# Supplementary Note: Residue Replacements in a Minibinder Against a RimI-like Acetylase

The surface covered by the binder is a mixed one. An exposed tryptophan stands in a loop beside a short basic stretch, a glycine-rich loop offers its backbone next to a lysine, and a helix presents acidic side chains along one part and basic ones further on. The target is a ribosomal protein S18 acetylase RimI-like enzyme from Bacteroidota, and enzymes of this family transfer an acetyl group from acetyl-CoA. The binder is an 85-residue minibinder. Everything reported here, structures and outcomes alike, is the output of a model and not of an experiment.

Target sequence: MIAQAVQEDIPHIVDLLNSAYRGERSQKGWTTEAHLIAGDVRTDEADVLKVFQQPGSVILKYTNDAGEIIGTVNLQQHERGVYLGMFAVNPNLQGGGIGKQLLKAADEHAKKVGSATIYMSVISVRSELIDWYKRHGYAETGERKPFVQDNLTGTHLQPLEFLILEKQIQ

Starting binder sequence: MKKKEMFELLGQAREILFEKSPEIMEEVNKVGTKYFGPGGGDADYDDVPEEELYDESLKVLKKAKENNPSDEEIEEILKRLEALQ

The two are predicted to dock like this:
């Protein structure tokens, strides 16, 4: 079940994001970044709260029948389009097409707010994930941005950069 | 059904390879991510290209077998995949 997150969900969303991308817990999932970025932290409550409070920003949560948050995505309305970020699925789950359902919900949100596009940043060396997004209607724009190491989100094990992907909303 | 079984076979292989061949496990992860993404699974496989999935799964599982020639579980997984053709 997909619904808009409330502020009380933030600690669980932070734990989900950290477990999906960083450290030993993420290594149980297909889409881990643990081999690219060392450390156990992808984000914290302050960062997620800031995003949650931003005008034009929503966080969607995917909850299972037990009421647990097992997937999330952040959708931010900007002049360029809707930015898709903070996209994660519980690394221990092997079913339900949760990632695909969250992308579909992102499309519906972009239509609802009247945006012609959704765009995102993806680490350029994650070609398999880029291929998956392309199968769901995303395309490379040709834009690249440096992924600057900060003091929160871990130690880069190699130089990293983002590719920008974009999808036209019909 | 074939796409669901291929997803499950890749998951089973991944579990074995985690300890035995981490580099090969990472290649299995790339196949799974490419075709199923985050949280893929058994609800809807309509947009998964079956022939590409089969070819890439076969390639990575054969590599798993080559790197673990005496492992009976990997051999059984490969045989089950080959039977889906």
């Amino acid at each position: 079940m997909i619904a808009q997150a409330v502020q009380e969900d933030i600690p669980h969303i932070v734990d989900l994001l950290n477990s999906a991308y960083r450290g030993e817990r993420s290594q149980k999932g297909w889409t881990t970044e643990a081999h690219l970025i060392a450390g156990d932290v992808r984000t914290d409550e302050a960062d997620v709260l800031k995003v949650f409070q931003q005008p034009g920003s929503v966080i969607l949560k995917y909850t299972n029948d037990a009421g647990e948050i097992i997937g999330t995505v952040n959708l931010q309305q900007h002049e360029r389009g809707v930015y898709l970020g903070m996209f994660a699925v519980n690394p221990n789950l092997q079913g339900g097409g949760i990632g695909k359902q969250l992308l579909k919900a992102a499309d519906e949100h972009a239509k609802k707010v009247g945006s012609a596009t959704i765009y995102m940043s993806v680490i350029s060396v994650r070609s398999e994930l880029i291929d998956w997004y392309k199968r769901h209607g995303y395309a490379e724009t040709g834009e690249r941005k440096p992924f600057v190491q900060d003091n929160l989100t871990g130690t880069h094990l190699q130089p990293l950069e983002f590719l920008i992907l974009e999808k036209q909303i019909q | 059904m074939k796409k669901k079984e291929m997803f499950e076979l890749l998951g089973q292989a991944r579990e074995i390879l985690f300890e035995k061949s981490p580099e090969i496990m990472e290649e299995v992860n790339k196949v799974g991510t490419k075709y199923f993404g985050p949280g893929g699974g058994d609800a809807d496989y309509d947009d998964v290209p079956e022939e590409e999935l089969y070819d890439e799964s076969l390639k990575v599982l054969k590599k798993a077998k080559e790197n673990n020639p005496s492992d009976e579980e990997i051999e059984e997984i490969l045989k089950r995949l080959e039977a889906l053709q």

In the starting model, the binder's first helix places Phe7 and Leu10 on the target's Trp30, while Arg14 reaches the backbone of the target's Gln27 and Lys28. The second helix runs beside the target's Glu128, Leu129 and Asp131. The loop that follows sets Pro38 into a pocket formed by the target's Thr31, Phe87, Val89 and Trp132, then brings Asp44 and Asp47 to Lys100. Each round below applies its replacements to the baseline, which is the best design up to that point.

## Round 1: Thr33→Glu with Gly39→Ser

Thr33, on the binder's second helix, hydrogen-bonds through its side chain to the backbone of the target's Trp30 and lies against Thr31, Glu128 and Leu129. Gly39, in the following loop, only grazes the target's Val89 and Gly95. Applied to the baseline, the pair is predicted to disfavor binding strongly, and the baseline stands. The model settles on no reliable placement for the variant, so its new contacts cannot be read. One plausible factor is that Glu33 brings a negative charge close to the target's Glu128, though the pair is not separated here.

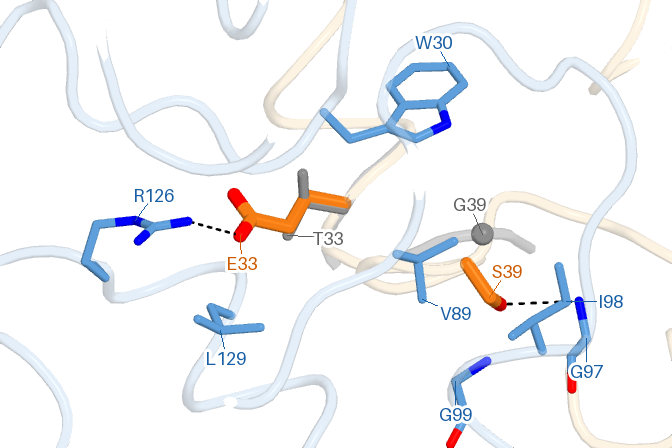
Thr33→Glu and Gly39→Ser, with the old side chains in gray, the new ones in orange and target residues including Trp30, Val89, Gly97 and Leu129 in blue. Each close-up shows one of several predicted models, with close polar atoms joined by dashes; the text counts only contacts that most of the models share.

## Round 2: Lys30→Asp with Ala43→Arg

Lys30, on the second helix, rests against the target's Glu128, its opposite in charge. Ala43, in the loop, sits on the target's Gly96. If these two replacements are engineered into the binder, the prediction is that the target will find it a looser partner; the baseline is kept. No dependable pose emerges for either new residue. Asp30 would face Glu128 with a like charge, which may contribute, but the effect of Arg43 cannot be told apart from it.

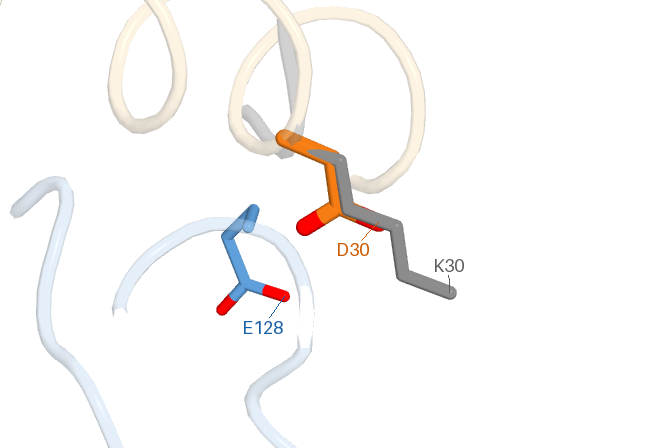
Lys30→Asp beside the target's Glu128.

## Round 3: Phe7→Leu with Thr33→Glu

Phe7, on the first helix, lies on the target's Trp30 and Gln94. Thr33 has the contacts described in Round 1. There is reason to expect, from the model, that this pair makes binding to the target much weaker, so neither replacement is carried forward. The modelled position of the variant is again too uncertain to interpret. Leucine gives up the aromatic ring that met Trp30, and the charge concern at position 33 returns. Either could matter.

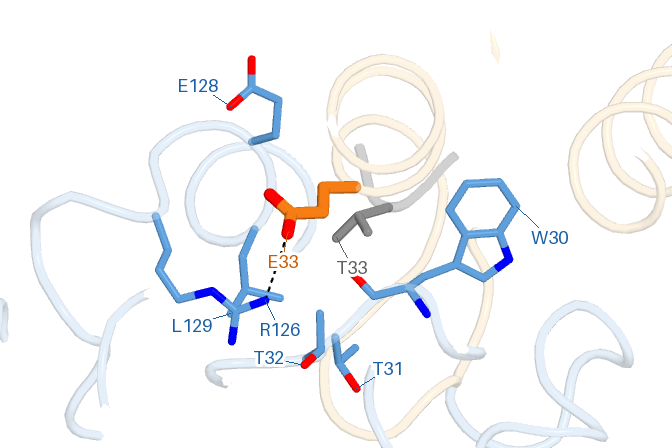
Thr33→Glu near the target's Trp30, Thr31, Glu128 and Leu129.

## Round 4: Gly11→Gln with Lys34→Arg

Gly11, on the first helix, just brushes the target's Trp30. Lys34, on the second, lies against the target's Glu128 and Asp131, forms a salt bridge with Asp131, and hydrogen-bonds through its backbone to Arg135. In our computational screen, this pair was predicted to strengthen binding, and both replacements enter the baseline. Gln11 now packs against Trp30, while Arg34 keeps every contact the lysine had; Asp42 also gains a contact with Gly95. The added side chain at position 11 may help by covering more of the tryptophan, but the two changes were not tested apart.

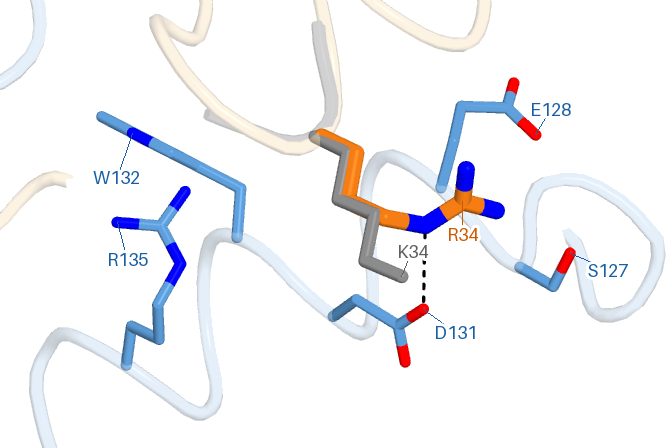
Lys34→Arg among the target's Glu128, Asp131 and Arg135.

## Round 5: Gly32→Phe with Asp42→Asn

Gly32, on the second helix, barely reaches the target's Trp30. Asp42, in the loop, sits on the target's Gly95 and hydrogen-bonds to the backbone of Gly96. Applied to the baseline, the pair is predicted to disfavor binding, and the baseline is unchanged. Phe32 does settle on Trp30, and the binder's Gly37 and Pro38 gain contacts with Trp30 and Leu129. In exchange, Leu10 and Gln11 leave Trp30, Phe7 leaves Gln94, and Asn42 merely skims Gly97 and Lys100. The large ring may be crowding the first helix off the tryptophan, although the loss at position 42 could weigh as much.

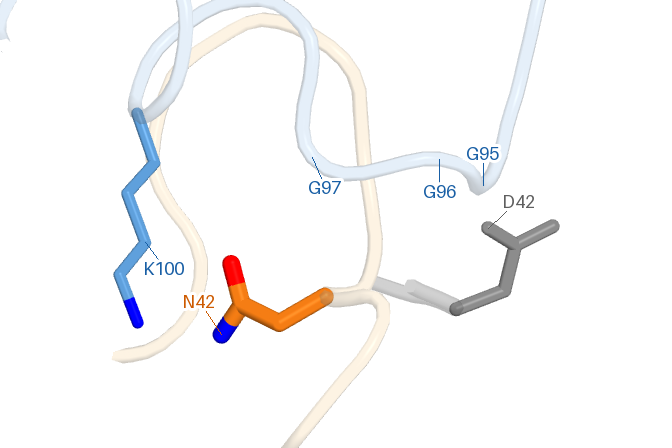
Asp42→Asn by the target's Gly95, Gly96, Gly97 and Lys100.

## Round 6: Arg34→Phe with Pro38→Thr

Arg34 holds the salt bridge to the target's Asp131 and lies along Glu128. Pro38, in the loop, fills the pocket of the target's Thr31, Phe87, Val89 and Trp132, and its backbone pairs with that of Gly99. If both are replaced in this way, the target is predicted to find the binder a far looser partner. The baseline remains. The variant has no trustworthy modelled pose. Phenylalanine cannot offer a positive charge to the two acidic residues, which is a likely part of the loss, while the share due to Thr38 is unknown.

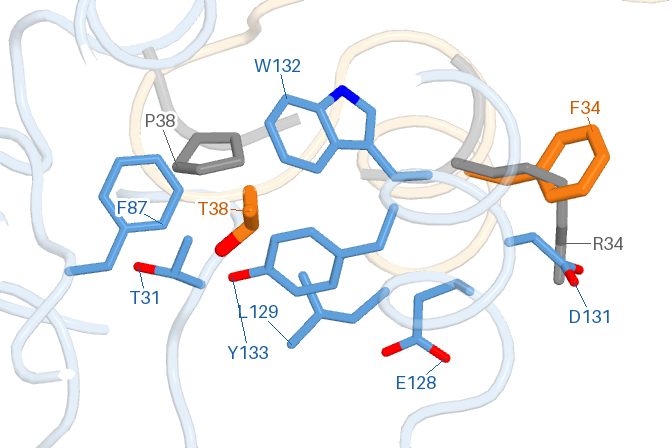
Arg34→Phe and Pro38→Thr, with the target's Thr31, Phe87, Glu128, Asp131 and Trp132 among the residues drawn.

## Round 7: Arg34→Asp with Gly40→Thr

Arg34 is tested again, still bridging to the target's Asp131. Gly40, in the loop, joins backbone to backbone with the target's Gly95. There is reason to expect, on the model's evidence, that this pair makes binding to the target much weaker, and it is set aside. Where the new residues would lie is not resolved. Asp34 would put a negative charge among negative charges, a probable source of trouble, with Thr40 as an unseparated partner.

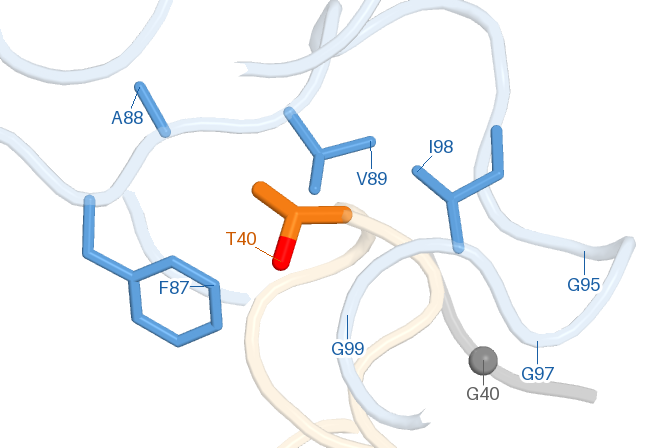
Gly40→Thr, laid onto the pose of the earlier design, near the target's Val89, Gly95, Gly97 and Ile98.

## Round 8: Asn29→Gly with Arg34→Ala

Asn29, on the second helix, packs on the target's Trp30; Arg34 keeps its role beside Glu128 and Asp131. In our computational screen, this pair was predicted to weaken binding by a large margin, so the baseline holds. The model again gives no firm view of the altered interface. Both replacements cut side chains short, and Ala34 can no longer pair with Asp131, which probably costs something.

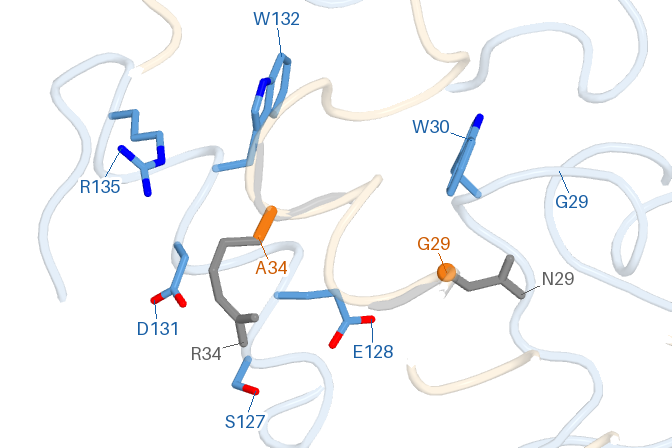
Asn29→Gly and Arg34→Ala near the target's Trp30, Glu128, Asp131 and Arg135.

## Round 9: Gln11→Val with Asn29→Tyr

Gln11 and Asn29, on neighboring helices of the binder, both lie against the target's Trp30. Applied to the baseline, their joint replacement is predicted to disfavor binding, and neither is retained. Tyr29 actually makes more contacts than asparagine: it packs on Trp30 and Thr32, and its side chain hydrogen-bonds to the backbone of both and to Arg126. Val11 shifts to Gln94, and Pro38 gains Leu129. Meanwhile Leu10 loses Trp30, Arg14 loses its packing on Lys28, and Thr33 loses Thr31. The bulk of tyrosine may disturb these neighbors, but the contacts alone do not settle the matter.

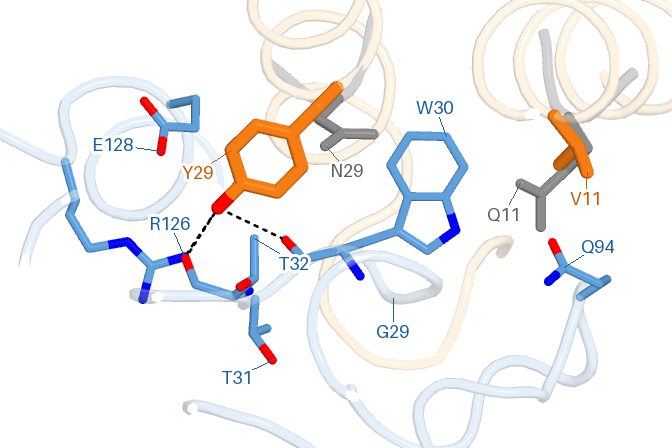
Gln11→Val and Asn29→Tyr around the target's Trp30, Thr32, Gln94 and Arg126.

## Round 10: Gly37→Asn with Asp44→Pro

Gly37, at the start of the loop, lightly touches the target's Trp30, Thr31, Gln94 and Trp132. Asp44, further along, forms a salt bridge with the target's Lys100 and also hydrogen-bonds to it through its backbone. If this pair is built in, the target is predicted to find the binder a much looser partner, and the baseline stays. No usable pose is available. Proline carries no charge to answer Lys100, a reasonable partial explanation; the contribution of Asn37 is open.

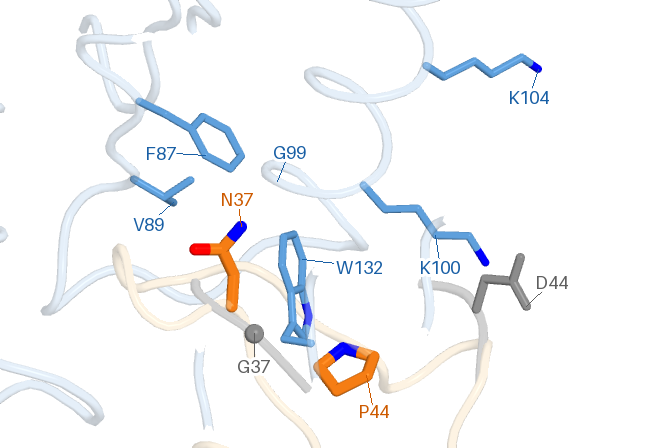
Gly37→Asn and Asp44→Pro, with the target's Val89, Gly99, Lys100 and Trp132 among the residues drawn.

## Round 11: Phe36→Tyr with Asp47→Glu

Phe36, at the end of the second helix, makes slight contact with the target's Trp132 and Arg135. Asp47, in the loop, forms a salt bridge with the target's Lys100, a hydrogen bond to His136, and a backbone hydrogen bond to Arg135. There is reason to expect from the computed ranking that the pair makes binding to the target much weaker, and the baseline is kept. The variant's placement is unclear. Glutamate preserves the charge but is longer, so the fit at position 47 may be tight; equally, the added hydroxyl of Tyr36 may be at fault.

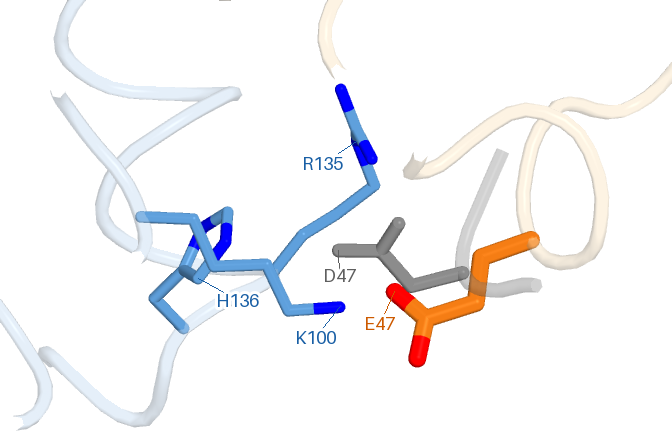
Asp47→Glu near the target's Lys100, Arg135 and His136.

## Round 12: Thr33→His

Thr33 is now changed alone, from the same hydrogen bond to the backbone of the target's Trp30 and the same packing on Thr31, Glu128 and Leu129. In our computational screen, Thr33→His was predicted to weaken binding greatly, so threonine stays. His33 keeps all of those contacts and adds packing on Trp30, while Phe36 and Gly37 also gain contacts with that residue. What disappears lies elsewhere: Leu10 leaves Trp30, and Gly39 loses its backbone pairing with the target's Gly97 and Ile98. The larger ring may shift the binder slightly, but the local contacts do not explain so big a drop.

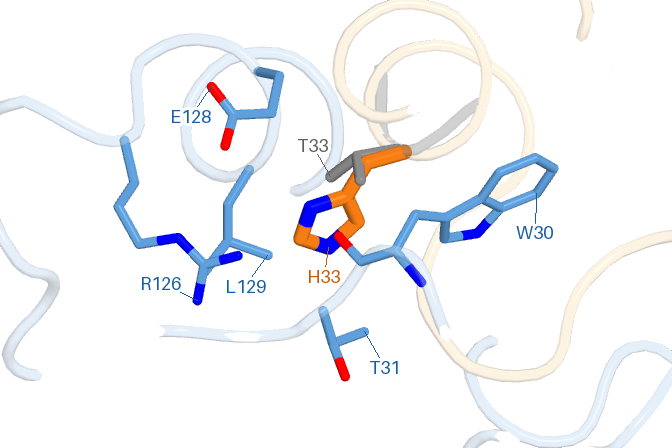
Thr33→His near the target's Trp30, Thr31, Glu128 and Leu129.

## Round 13: Asp47→Ser

Asp47 is also tested alone, with its salt bridge to the target's Lys100 and its hydrogen bonds to Arg135 and His136. Applied to the baseline, Asp47→Ser is predicted to disfavor binding, and aspartate is retained. Ser47 only skirts Lys100 and Arg135. Gln11 gains Gln94 and Asp42 moves from Gly95 to Lys100, but Gly39 loses its backbone pairing with Gly97 and Ile98. The simplest inference is that an uncharged side chain cannot replace the ionic partner of Lys100.

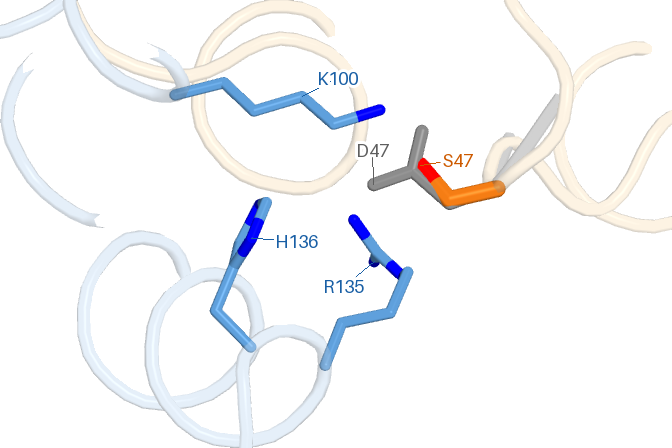
Asp47→Ser near the target's Lys100, Arg135 and His136.

## Round 14: Gly32→Leu with Gly39→Ser

Gly32 still does little more than brush the target's Trp30. Gly39 hydrogen-bonds through its backbone to the target's Gln94, Gly97 and Ile98. If both replacements are made, the target is predicted to find the binder a looser partner; they are not carried forward. Leu32 packs on Trp30, Arg14 reaches the backbone of Gly29, and Gly37 gains a backbone hydrogen bond to Trp30. Against this, Ser39 has no lasting contact, Pro38 loses its backbone pairing with Gly99, and Leu10 and Arg14 give up packing on Trp30 and Lys28. The side chain added at position 39 may be what disturbs the loop, though Leu32 is not cleared.

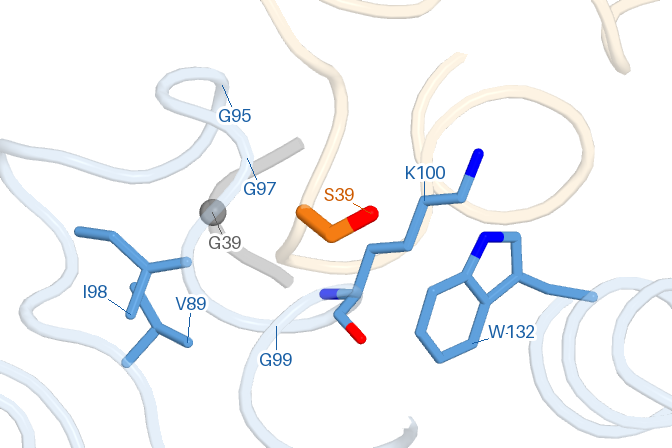
Gly39→Ser near the target's Val89, Gly97, Ile98 and Gly99.

## Round 15: Gly32→Met with Lys59→Glu

Gly32 again starts with its faint touch on the target's Trp30. Lys59, on the third helix, has no steady contact with the target. There is reason to expect, as the model ranks it, that this pair makes binding to the target stronger, and both replacements join the baseline. Met32 packs on Trp30, Arg14 hydrogen-bonds to the backbone of Gly29, and Gly37 does so to Trp30 through its own backbone. Phe7, Leu10 and Arg14 lose some packing, on Gln94, Trp30 and Lys28 respectively. Methionine's flexible, nonpolar chain may suit the tryptophan. Glu59 still touches nothing, so the contacts say nothing about its share.

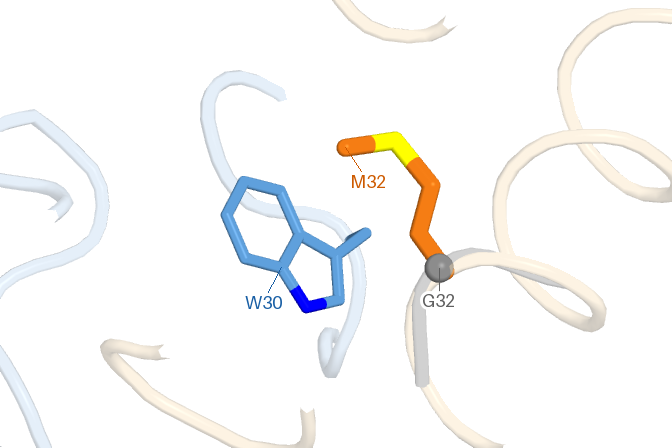
Gly32→Met against the target's Trp30.

## Round 16: Asp47→Tyr

Asp47 holds its salt bridge to the target's Lys100 and a hydrogen bond to His136. In our computational screen, Asp47→Tyr was predicted to weaken binding, and the baseline is unchanged. Tyr47 contacts the target only through a backbone hydrogen bond to Arg135. Asp44 loses its backbone hydrogen bond to Lys100, and Pro49 comes away from Arg135. As with serine, the missing negative charge is the likeliest reason.

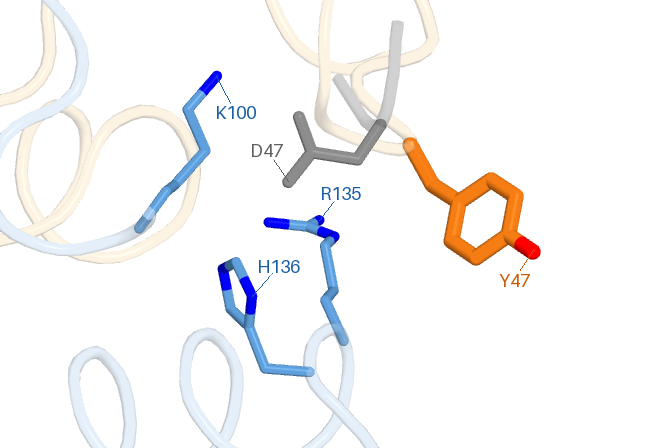
Asp47→Tyr near the target's Lys100, Arg135 and His136.

## Round 17: Glu26→Ile

Glu26, early in the second helix, packs on the target's His35 at the edge of the interface. Applied to the baseline, Glu26→Ile is predicted to favor binding, and isoleucine is carried forward. Ile26 packs on the same histidine, and no other contact changes. A nonpolar side chain may simply be more at ease against the ring, but the contact list itself does not account for the gain.

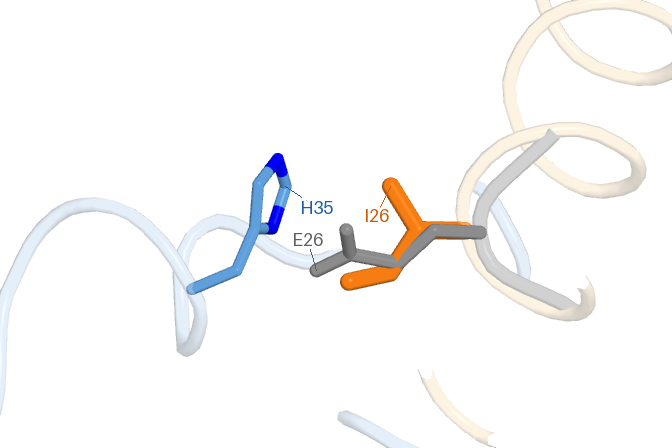
Glu26→Ile against the target's His35.

## Round 18: Arg14→Leu

Arg14, on the first helix, hydrogen-bonds through its side chain to the backbone of the target's Gln27, Lys28 and Gly29, and packs on Gly29 and Trp30. If Arg14→Leu is engineered into this binder, the target is predicted to find it a looser partner, so arginine stays. Leu14 packs on Lys28 alone. Glu15, Phe18 and Asn29 pick up new contacts with Lys28, yet Asn29 leaves Trp30 and Thr33 leaves Thr31. Leucine has no polar group to replace the lost hydrogen bonds, which fits the result.

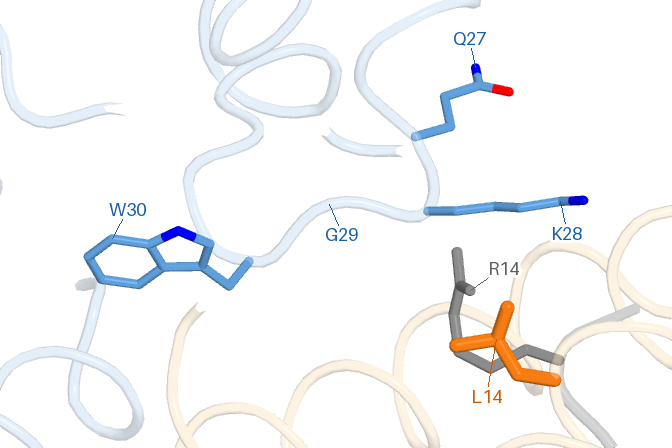
Arg14→Leu near the target's Gln27, Lys28, Gly29 and Trp30.

## The Best Design

The best design is the baseline left by Round 17. It carries Gly11→Gln, Glu26→Ile, Gly32→Met, Lys34→Arg and Lys59→Glu, and is predicted to bind far more strongly than the starting binder.

Best binder sequence: MKKKEMFELLQQAREILFEKSPEIMIEVNKVMTRYFGPGGGDADYDDVPEEELYDESLEVLKKAKENNPSDEEIEEILKRLEALQ

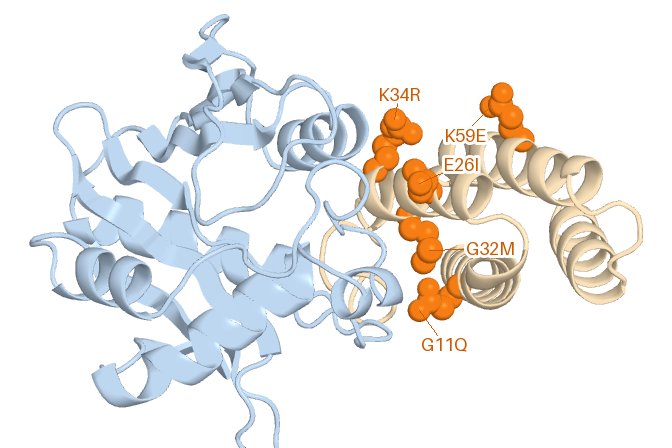
The whole complex, with the target in pale blue, the binder in pale orange and the side chains that differ from the start shown as orange spheres.

## What This Target Wants From a Binder

The predictions favor a binder that surrounds the target's Trp30 without crowding it. Phe7, Asn29 and Met32 share that surface in the best design. At position 32 methionine appears in a favored pair, while leucine and phenylalanine appear in disfavored ones, each with a different companion, so the preference is suggestive only. Arg14 is better supported: changed alone to leucine, it loses its hydrogen bonds to the neighboring backbone and is predicted to bind less well.

Facing the target's Glu128 and Asp131, the predictions favor positive charge. Arginine at position 34 belongs to a favored pair, and phenylalanine, aspartate and alanine there all fall in strongly disfavored ones. Lys30 fits the same pattern on thinner evidence. Between them, position 33 seems to need a small polar side chain: histidine alone is strongly disfavored, and glutamate fares badly in both of its pairs.

At the target's Lys100, the need is for negative charge of the right length. Asp47 is the clearest case, since serine and tyrosine each weaken predicted binding on their own, and glutamate does no better in a pair. Asp44 probably plays a similar part. Along the glycine-rich loop, the binder's Gly39 and Gly40 meet the target backbone to backbone, and Pro38 fills the nearby pocket; side chains added at either glycine, or threonine in place of the proline, appear only in disfavored pairs. At the edge, a nonpolar residue at position 26 is favored against His35.

What the predictions advise against is acid beside Glu128 and Asp131, loss of acid beside Lys100, and bulk where the backbones meet. They also caution that added contacts are not enough: Tyr29 and His33 both gained some, and both variants were still predicted to bind less well.